A binder at this site on a bacterial DUF86 domain-containing protein had to cover exposed aromatic and aliphatic side chains while accommodating the arginines and lysines around them. The problem was to bury nonpolar surface without leaving charged or hydrogen-bonding groups short of partners. All structures and binding effects described here were computed, and none was measured.

Target sequence: MEDADVVVAGRLRLLAEYVDELRNYREQAISFRVYLENKVLRRAVERTLQISAEACLDIGRQLIALEGFRYPQDNKDVFQVLREEGVIPKKLLPALIDMARFRNLVVHDYAKIDDAKVYTILKKNLRSFDTYAEAVVDYLTQSTEKPGEEPGSPDDE

Starting binder, 63 residues: MNLTADQQKEILMTIAMAQMDAMLDTVDEDDADQDKLNKITEWMQDMAEMIFEFADEERKKEQ

The predicted pose of the binder on its target:
């Protein structure tokens, strides 16, 4: 008897835990050289980024199914659909598309993982996960508070 | 003549990698310019591959 909102909330909690782990790894990766020299750290970051990106995609797919949005054609399109429907802000889209691209690379072509790209995400793009989670929570709170409202409500900007 | 070729290479690599971090530090995470980040990342990738390629070739010669 699991509510779709409860499933998304569970995924959001997991994402927050993963991002906390990534921030811990960021503290360990004090420089690019240290990151490159620490194979265990690299594997941990790669795996945790992978499951963080998967959590974002799972959340997106659940929202799309719940709301009956346009069916996405691939993983990157999941985020495009959310942007089209106003769930996430347009400026967040480039970072999320990069995350989907990274996840596809890890899953399908592990030998071509770009250490510089992974390190850059770790050092400079973790805020994107927070912003995504906040946008999803804000959307769900707004949707819960507007029972019976039609498309084209007063907030049409 | 106090530094070997390996020691000179190590110093240059250390300097180059420190510069990579300095370039990343020019980007504010809270207002990240993704185009700028991607350009910096591409440069870091090219430099790291060049550094690794030189080290790998030196090891092959010594075999």
């Amino acid at each position: 008897m699991e509510d779709a909102d409860v499933v998304v909330a569970g995924r959001l909690r997991l994402l927050a835990e993963y991002v906390d782990e990534l921030r811990n790894y960021r503290e360990q990766a004090i420089s690019f050289r240290v990151y490159l020299e620490n194979k265990v750290l690299r594997r941990a970051v790669e795996r945790t980024l992978q499951i963080s990106a998967e959590a974002c995609l799972d959340i997106g797919r659940q929202l799309i199914a719940l709301e009956g949005f346009r069916y996405p054609q691939d993983n990157k399109d999941v985020f495009q659909v959310l942007r089209e429907e106003g769930v996430i802000p347009k400026k967040l889209l480039p970072a999320l598309i990069d995350m989907a691209r990274f996840r596809n690379l890890v899953v399908h072509d592990y030998a071509k993982i770009d250490d510089a790209k992974v390190y850059t995400i770790l050092k400079k793009n973790l805020r994107s996960f927070d912003t995504y989670a906040e946008a999803v929570v804000d959307y769900l709170t707004q949707s819960t508070e507007k029972p019976g409202e039609e498309p084209g409500s007063p907030d049409d900007e | 003549m106090n530094l070997t070729a390996d020691q000179q290479k190590e110093i240059l690599m250390t300097i180059a990698m420190a510069q990579m971090d300095a370039m990343l530090d020019t980007v504010d995470e809270d207002d990240a310019d993704q185009d700028k980040l991607n350009k910096i990342t591409e440069w870091m990738q090219d430099m790291a591959e060049m550094i690794f390629e030189f080290a790998d070739e030196e090891r092959k010669k010594e075999q």

Two binder helices and their connecting loop formed the modelled interface. The first helix lay along target F32, R33 and Y119, the loop reached target R26 and K124 to R127, and the second helix ran past target P94, A116 and T120. Each mutant was made from, and compared with, the working design, meaning the best one up to that point.

The first-helix mutation M13->F left predicted binding about the same and was not kept. The methionine had only grazed target R33, and the phenylalanine found no lasting partner. Binder E29 also lost its hydrogen bond to the target L126 backbone, at no evident cost.

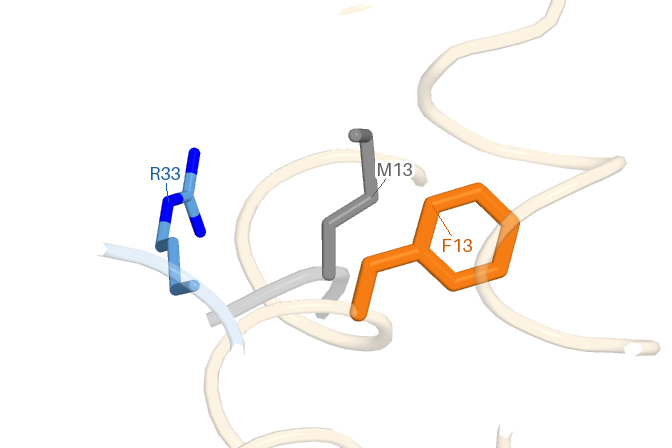
M13->F beside target R33, with the old side chain in gray, the new one in orange and target residues in blue. Only one of the repeated predictions is pictured each time, with dashes for its possible hydrogen bonds; the text follows the consensus of the predictions, so the two can differ.

L24->E was predicted to weaken binding greatly and was discarded. The first-helix leucine had rested against target Y119 and K124, with its backbone hydrogen-bonded to K124. The mutant could not be placed reliably on the target. Despite the nearby lysine, the position probably needed a nonpolar surface against the tyrosine ring and the lysine's hydrocarbon stem.

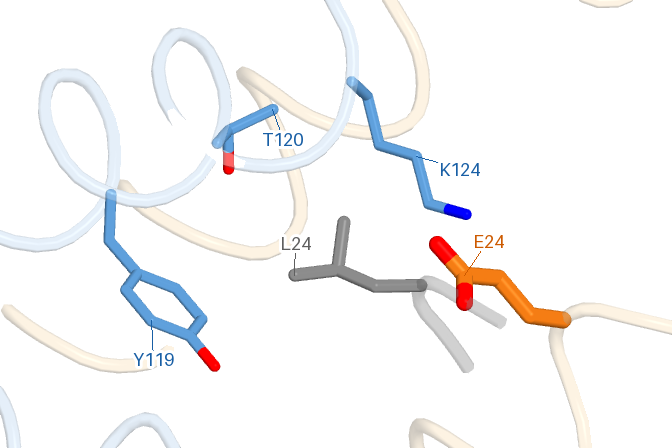
L24->E, overlaid on the earlier design's pose, with target Y119, T120 and K124.

A large loss of predicted binding also ruled out D21->V. This first-helix aspartate had fitted against target S31, F32 and Y119, hydrogen-bonding to the F32 backbone and to Y119. Valine has no side-chain acceptor for such bonds, which may explain why the mutant had no dependable binding mode.

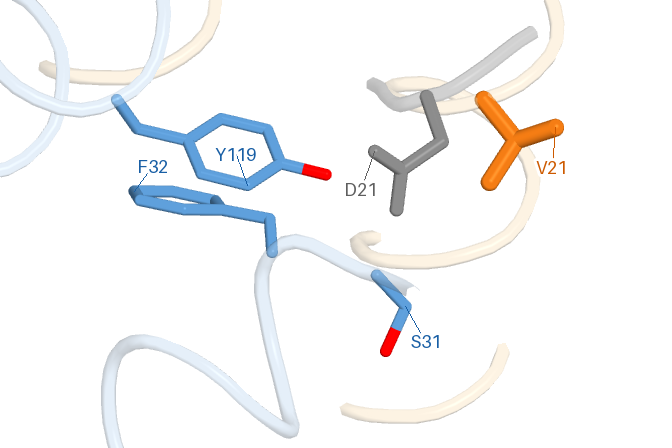
D21->V, overlaid on the earlier design's pose, with target S31, F32 and Y119.

In the loop, E29->N was predicted to weaken binding sharply and was dropped. The glutamate had formed a salt bridge with target R26, leaned on K124 and R127, and hydrogen-bonded to the backbone of L126 and R127. Asparagine is both shorter and neutral, and either difference might have accounted for the mutant's uncertain placement.

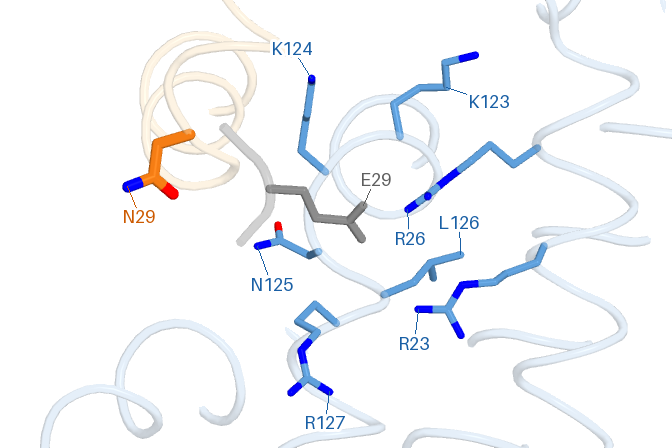
E29->N, overlaid on the earlier design's pose, with target R23, R26 and K123 to R127.

D21->W was predicted to bind far more weakly than the working design, which was retained. No trustworthy complex emerged. An indole might seem suited to target F32 and Y119, but it is bulky and cannot replace a carboxylate as a hydrogen-bond acceptor.

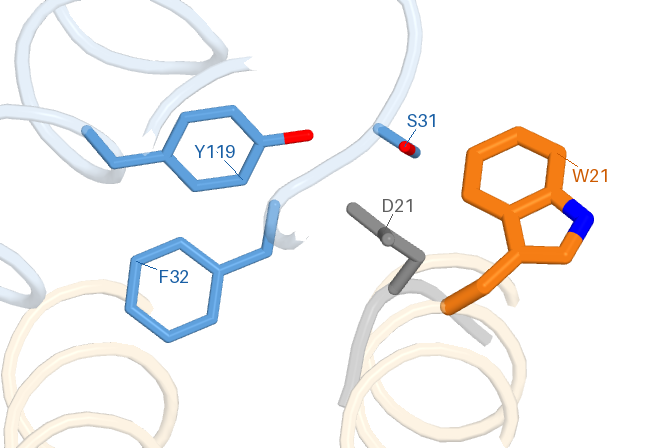
D21->W, overlaid on the earlier design's pose, with target S31, F32 and Y119.

With D21->Y, predicted binding again fell steeply, and the mutant was rejected. Its position on the target was unresolved. Tyrosine can hydrogen-bond, but its hydroxyl lies much farther from the main chain than aspartate's oxygens. Together, these substitutions suggested a need for a compact acceptor beside the target F32 backbone.

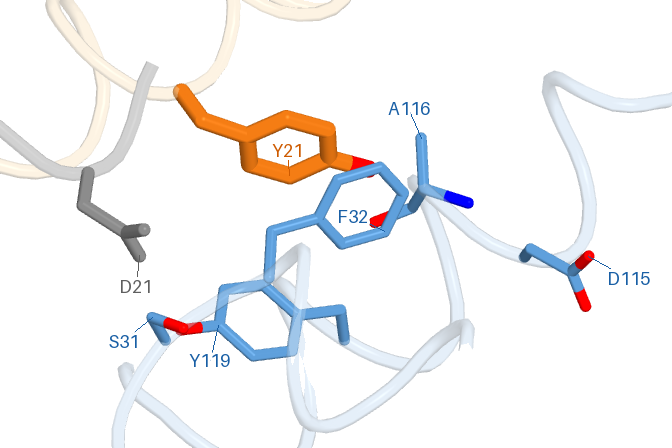
D21->Y with target S31, F32, D115, A116 and Y119.

On the second helix, L37->W was predicted to weaken binding and was not adopted. Leucine had lain against target K124, whereas the tryptophan mutant gave no credible arrangement. The ring may have been too large for the space beside that lysine.

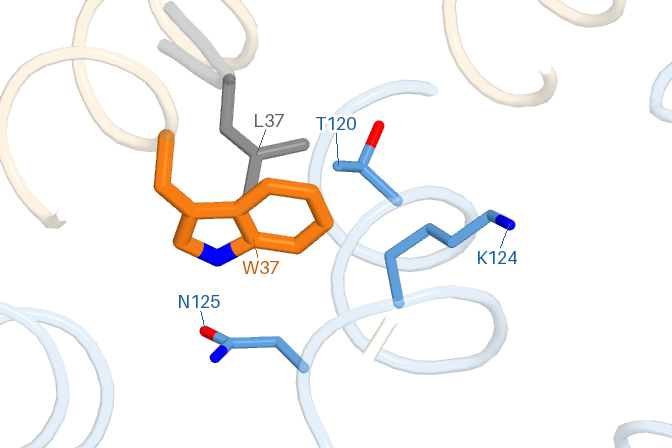
L37->W with target T120, K124 and N125.

E29->D was predicted to strengthen binding greatly, and this mutant became the working design. The aspartate contacted target K124 and formed a salt bridge with it, replacing the glutamate's links to R26, L126 and R127. Binder M20 gained contact with target A116 and binder V27 with the body of K124, while binder M44 lost contact with target Y119. Since asparagine is similar in size, the contrast pointed to negative charge as the important property in this basic patch. The contacts did not clearly explain the size of the gain.

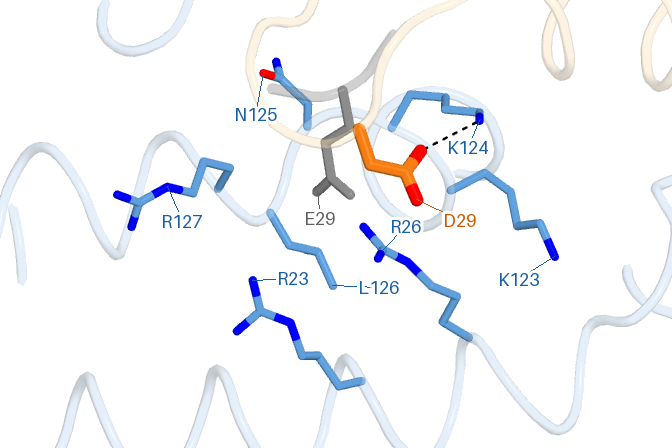
E29->D with target R23, R26 and K123 to R127.

M17->R was predicted to weaken binding severely and was set aside. In the working design, this first-helix methionine lay across target F32, R33 and L36. The mutant could not be positioned with confidence, plausibly because it brought a positive charge onto a nonpolar patch and next to another arginine.

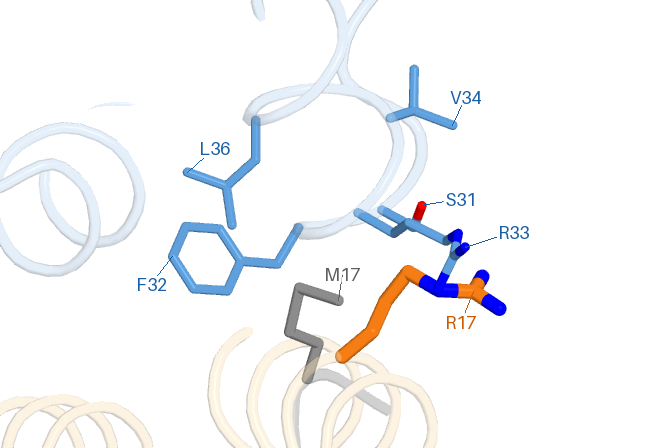
M17->R, overlaid on the earlier design's pose, with target S31, F32, R33, V34 and L36.

Predicted binding strengthened with M20->F, which was carried forward. The phenylalanine, on the first helix, met the same target residues as the methionine: F32, A116 and Y119. Its broad, rigid ring probably filled the space between the target's aromatic side chains better. The gain came even though binder M17 lost contact with target L36 and binder V27 no longer rested against K124.

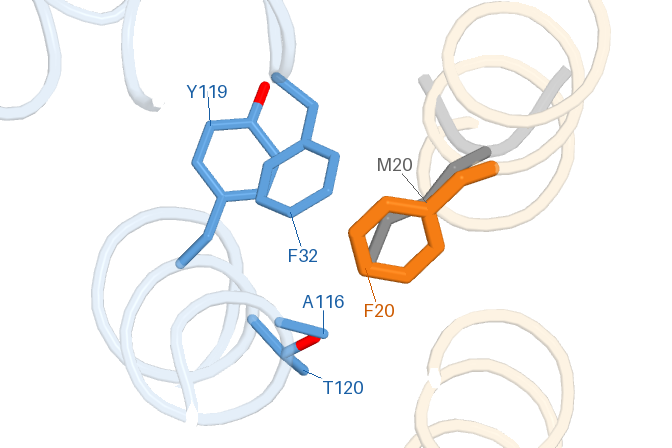
M20->F with target F32, A116, Y119 and T120.

M47->Q made no appreciable difference to predicted binding and was not retained. Neither side chain at this second-helix position engaged the target consistently, so the change in polarity had little to act on.

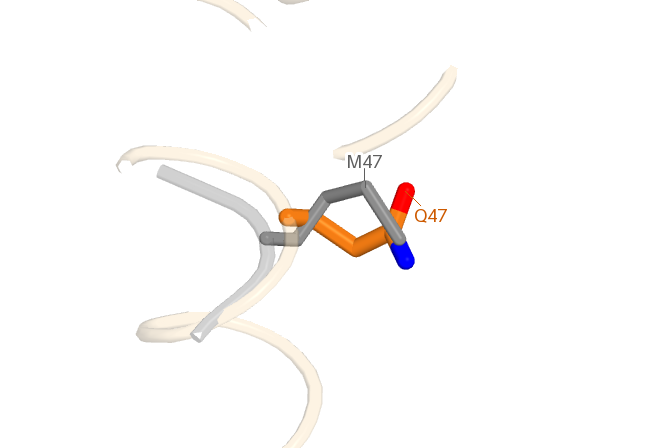
M47->Q, with no target residue near enough to be drawn.

The combination of F20->L, D30->E and L37->M was predicted to weaken binding substantially, and none of these was kept. Binder L20 still touched target F32 and Y119 but no longer reached A116. In the loop, E30 formed a salt bridge with target R127, which D30 had only brushed. Binder M37 added target N125 to the leucine's contacts with T120 and K124, and binder V27 settled against K124 again. The added contacts thus did not guarantee a better design. Loss of the aromatic ring was a plausible cause, but no mutation was tested alone.

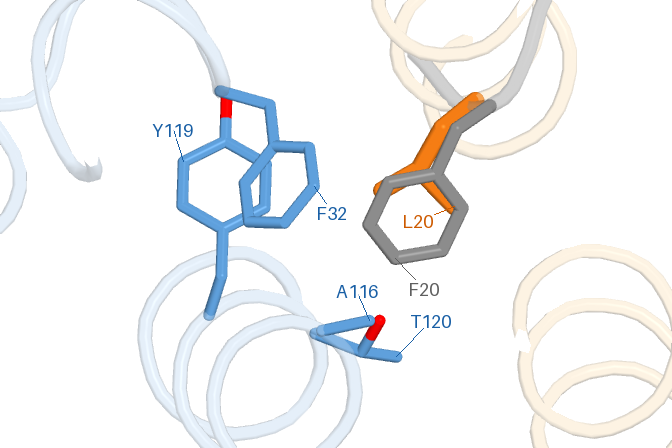
F20->L with target F32, A116, Y119 and T120.

Predicted binding was essentially unchanged by F52->M, so the working design stood. This position, late in the second helix, had no persistent contact with the target before or after the mutation.

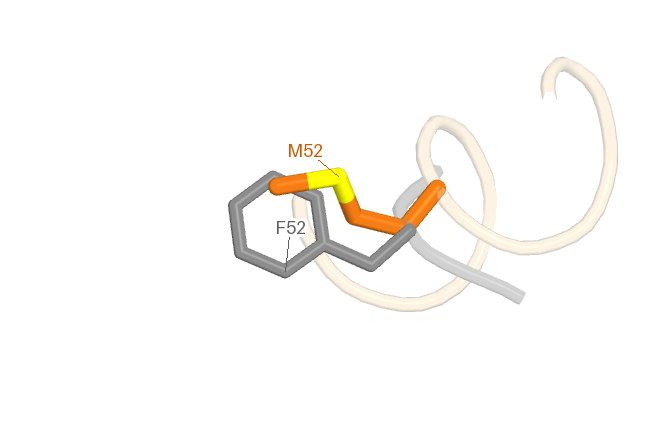
F52->M, with no target residue near enough to be drawn.

Together, T14->S, Q19->T and D29->E were predicted to strengthen binding, and all three entered the working design. Binder S14 only skimmed target R33, to which the threonine had hydrogen-bonded, and binder position 19 stayed out of contact. D29 had by then been pairing with target R26. The restored glutamate kept that salt bridge and recovered its contacts with target K124 and R127 and its hydrogen bonds to the L126 and R127 backbone. Its reach may have helped here, but the gain could not be assigned to one mutation, particularly as aspartate had been favored in the earlier background.

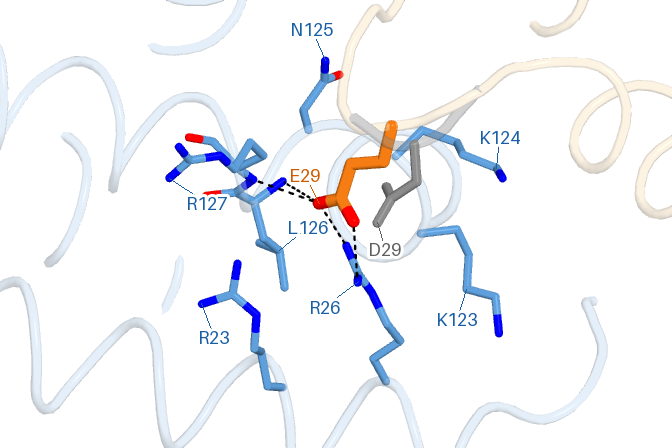
D29->E with target R23, R26 and K123 to R127.

The mutant carrying D21->Y, V27->Y and Q34->L was predicted to weaken binding heavily and was abandoned. No reliable complex was obtained. Besides the aspartate's bonds to target F32 and Y119, it removed the second-helix glutamine that lay against target P94 and A95 and hydrogen-bonded to D98 and N125. It also enlarged the loop residue whose backbone bonded to target K124. D21->Y had already been damaging alone, so the other two mutations could not be judged.

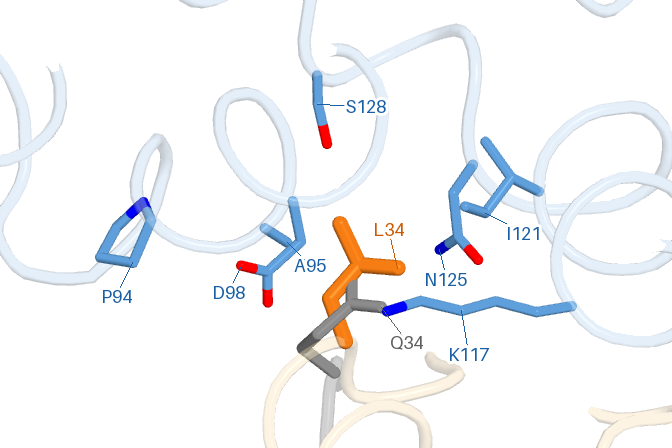
Q34->L with target P94, A95, D98, K117, I121, N125 and S128.

Q45->G had little effect on predicted binding and was not taken up. The second-helix glutamine had touched and hydrogen-bonded to target D114, and glycine lost that interaction. The bond was probably worth little, as is common where water competes for polar groups.

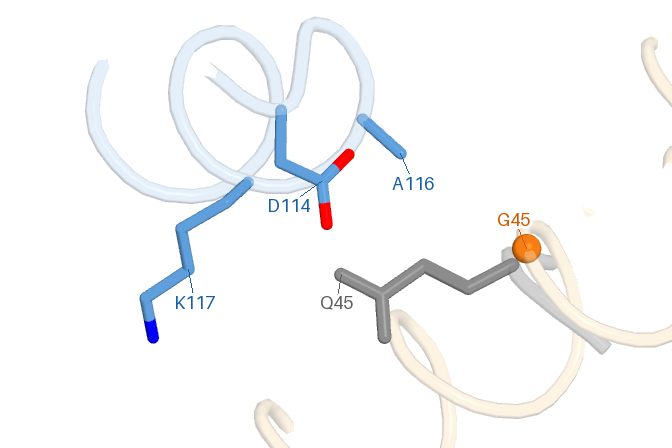
Q45->G with target D114, A116 and K117.

N38->S likewise left predicted binding about level, and the asparagine stayed. Serine gave up the hydrogen bond to target K117, and binder Q34 lost its bond to target D98. Neither appeared essential.

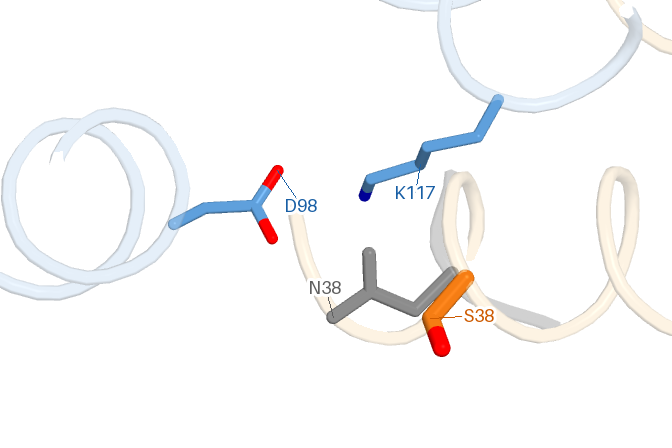
N38->S with target D98 and K117.

The best design overall was the mutant that introduced T14->S, Q19->T and D29->E. It differed from the start by T14->S, Q19->T and M20->F, since position 29 had returned to glutamate. It was predicted to bind far more strongly than the starting binder, through a confidently modelled interface.

Final binder: MNLTADQQKEILMSIAMATFDAMLDTVDEDDADQDKLNKITEWMQDMAEMIFEFADEERKKEQ

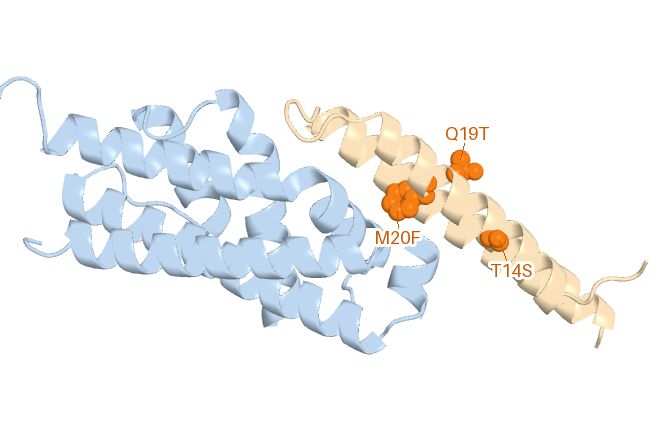
The final complex, with the target in pale blue, the binder in pale orange and side chains that differ from the start as orange spheres.

The predictions favored a binder with a nonpolar face anchored by well-placed acids. That face comprised binder M17 against target F32 and R33, an aromatic F20 among target F32, A116 and Y119, and moderately sized L24 and L37 beside target T120 and K124. Binder position 21 favored aspartate, bonded to the target F32 backbone and Y119, and position 29 favored either acid, facing the basic patch around target R26 and K124. Binder Q34, T41 and M44 completed the interface but were never tested singly, while positions 13, 38, 45, 47 and 52 tolerated the substitutions tried. The changes to avoid, on these predictions, were arginine at binder position 17, glutamate at 24, nonpolar or bulky residues at 21, loss of charge at 29 and tryptophan at 37.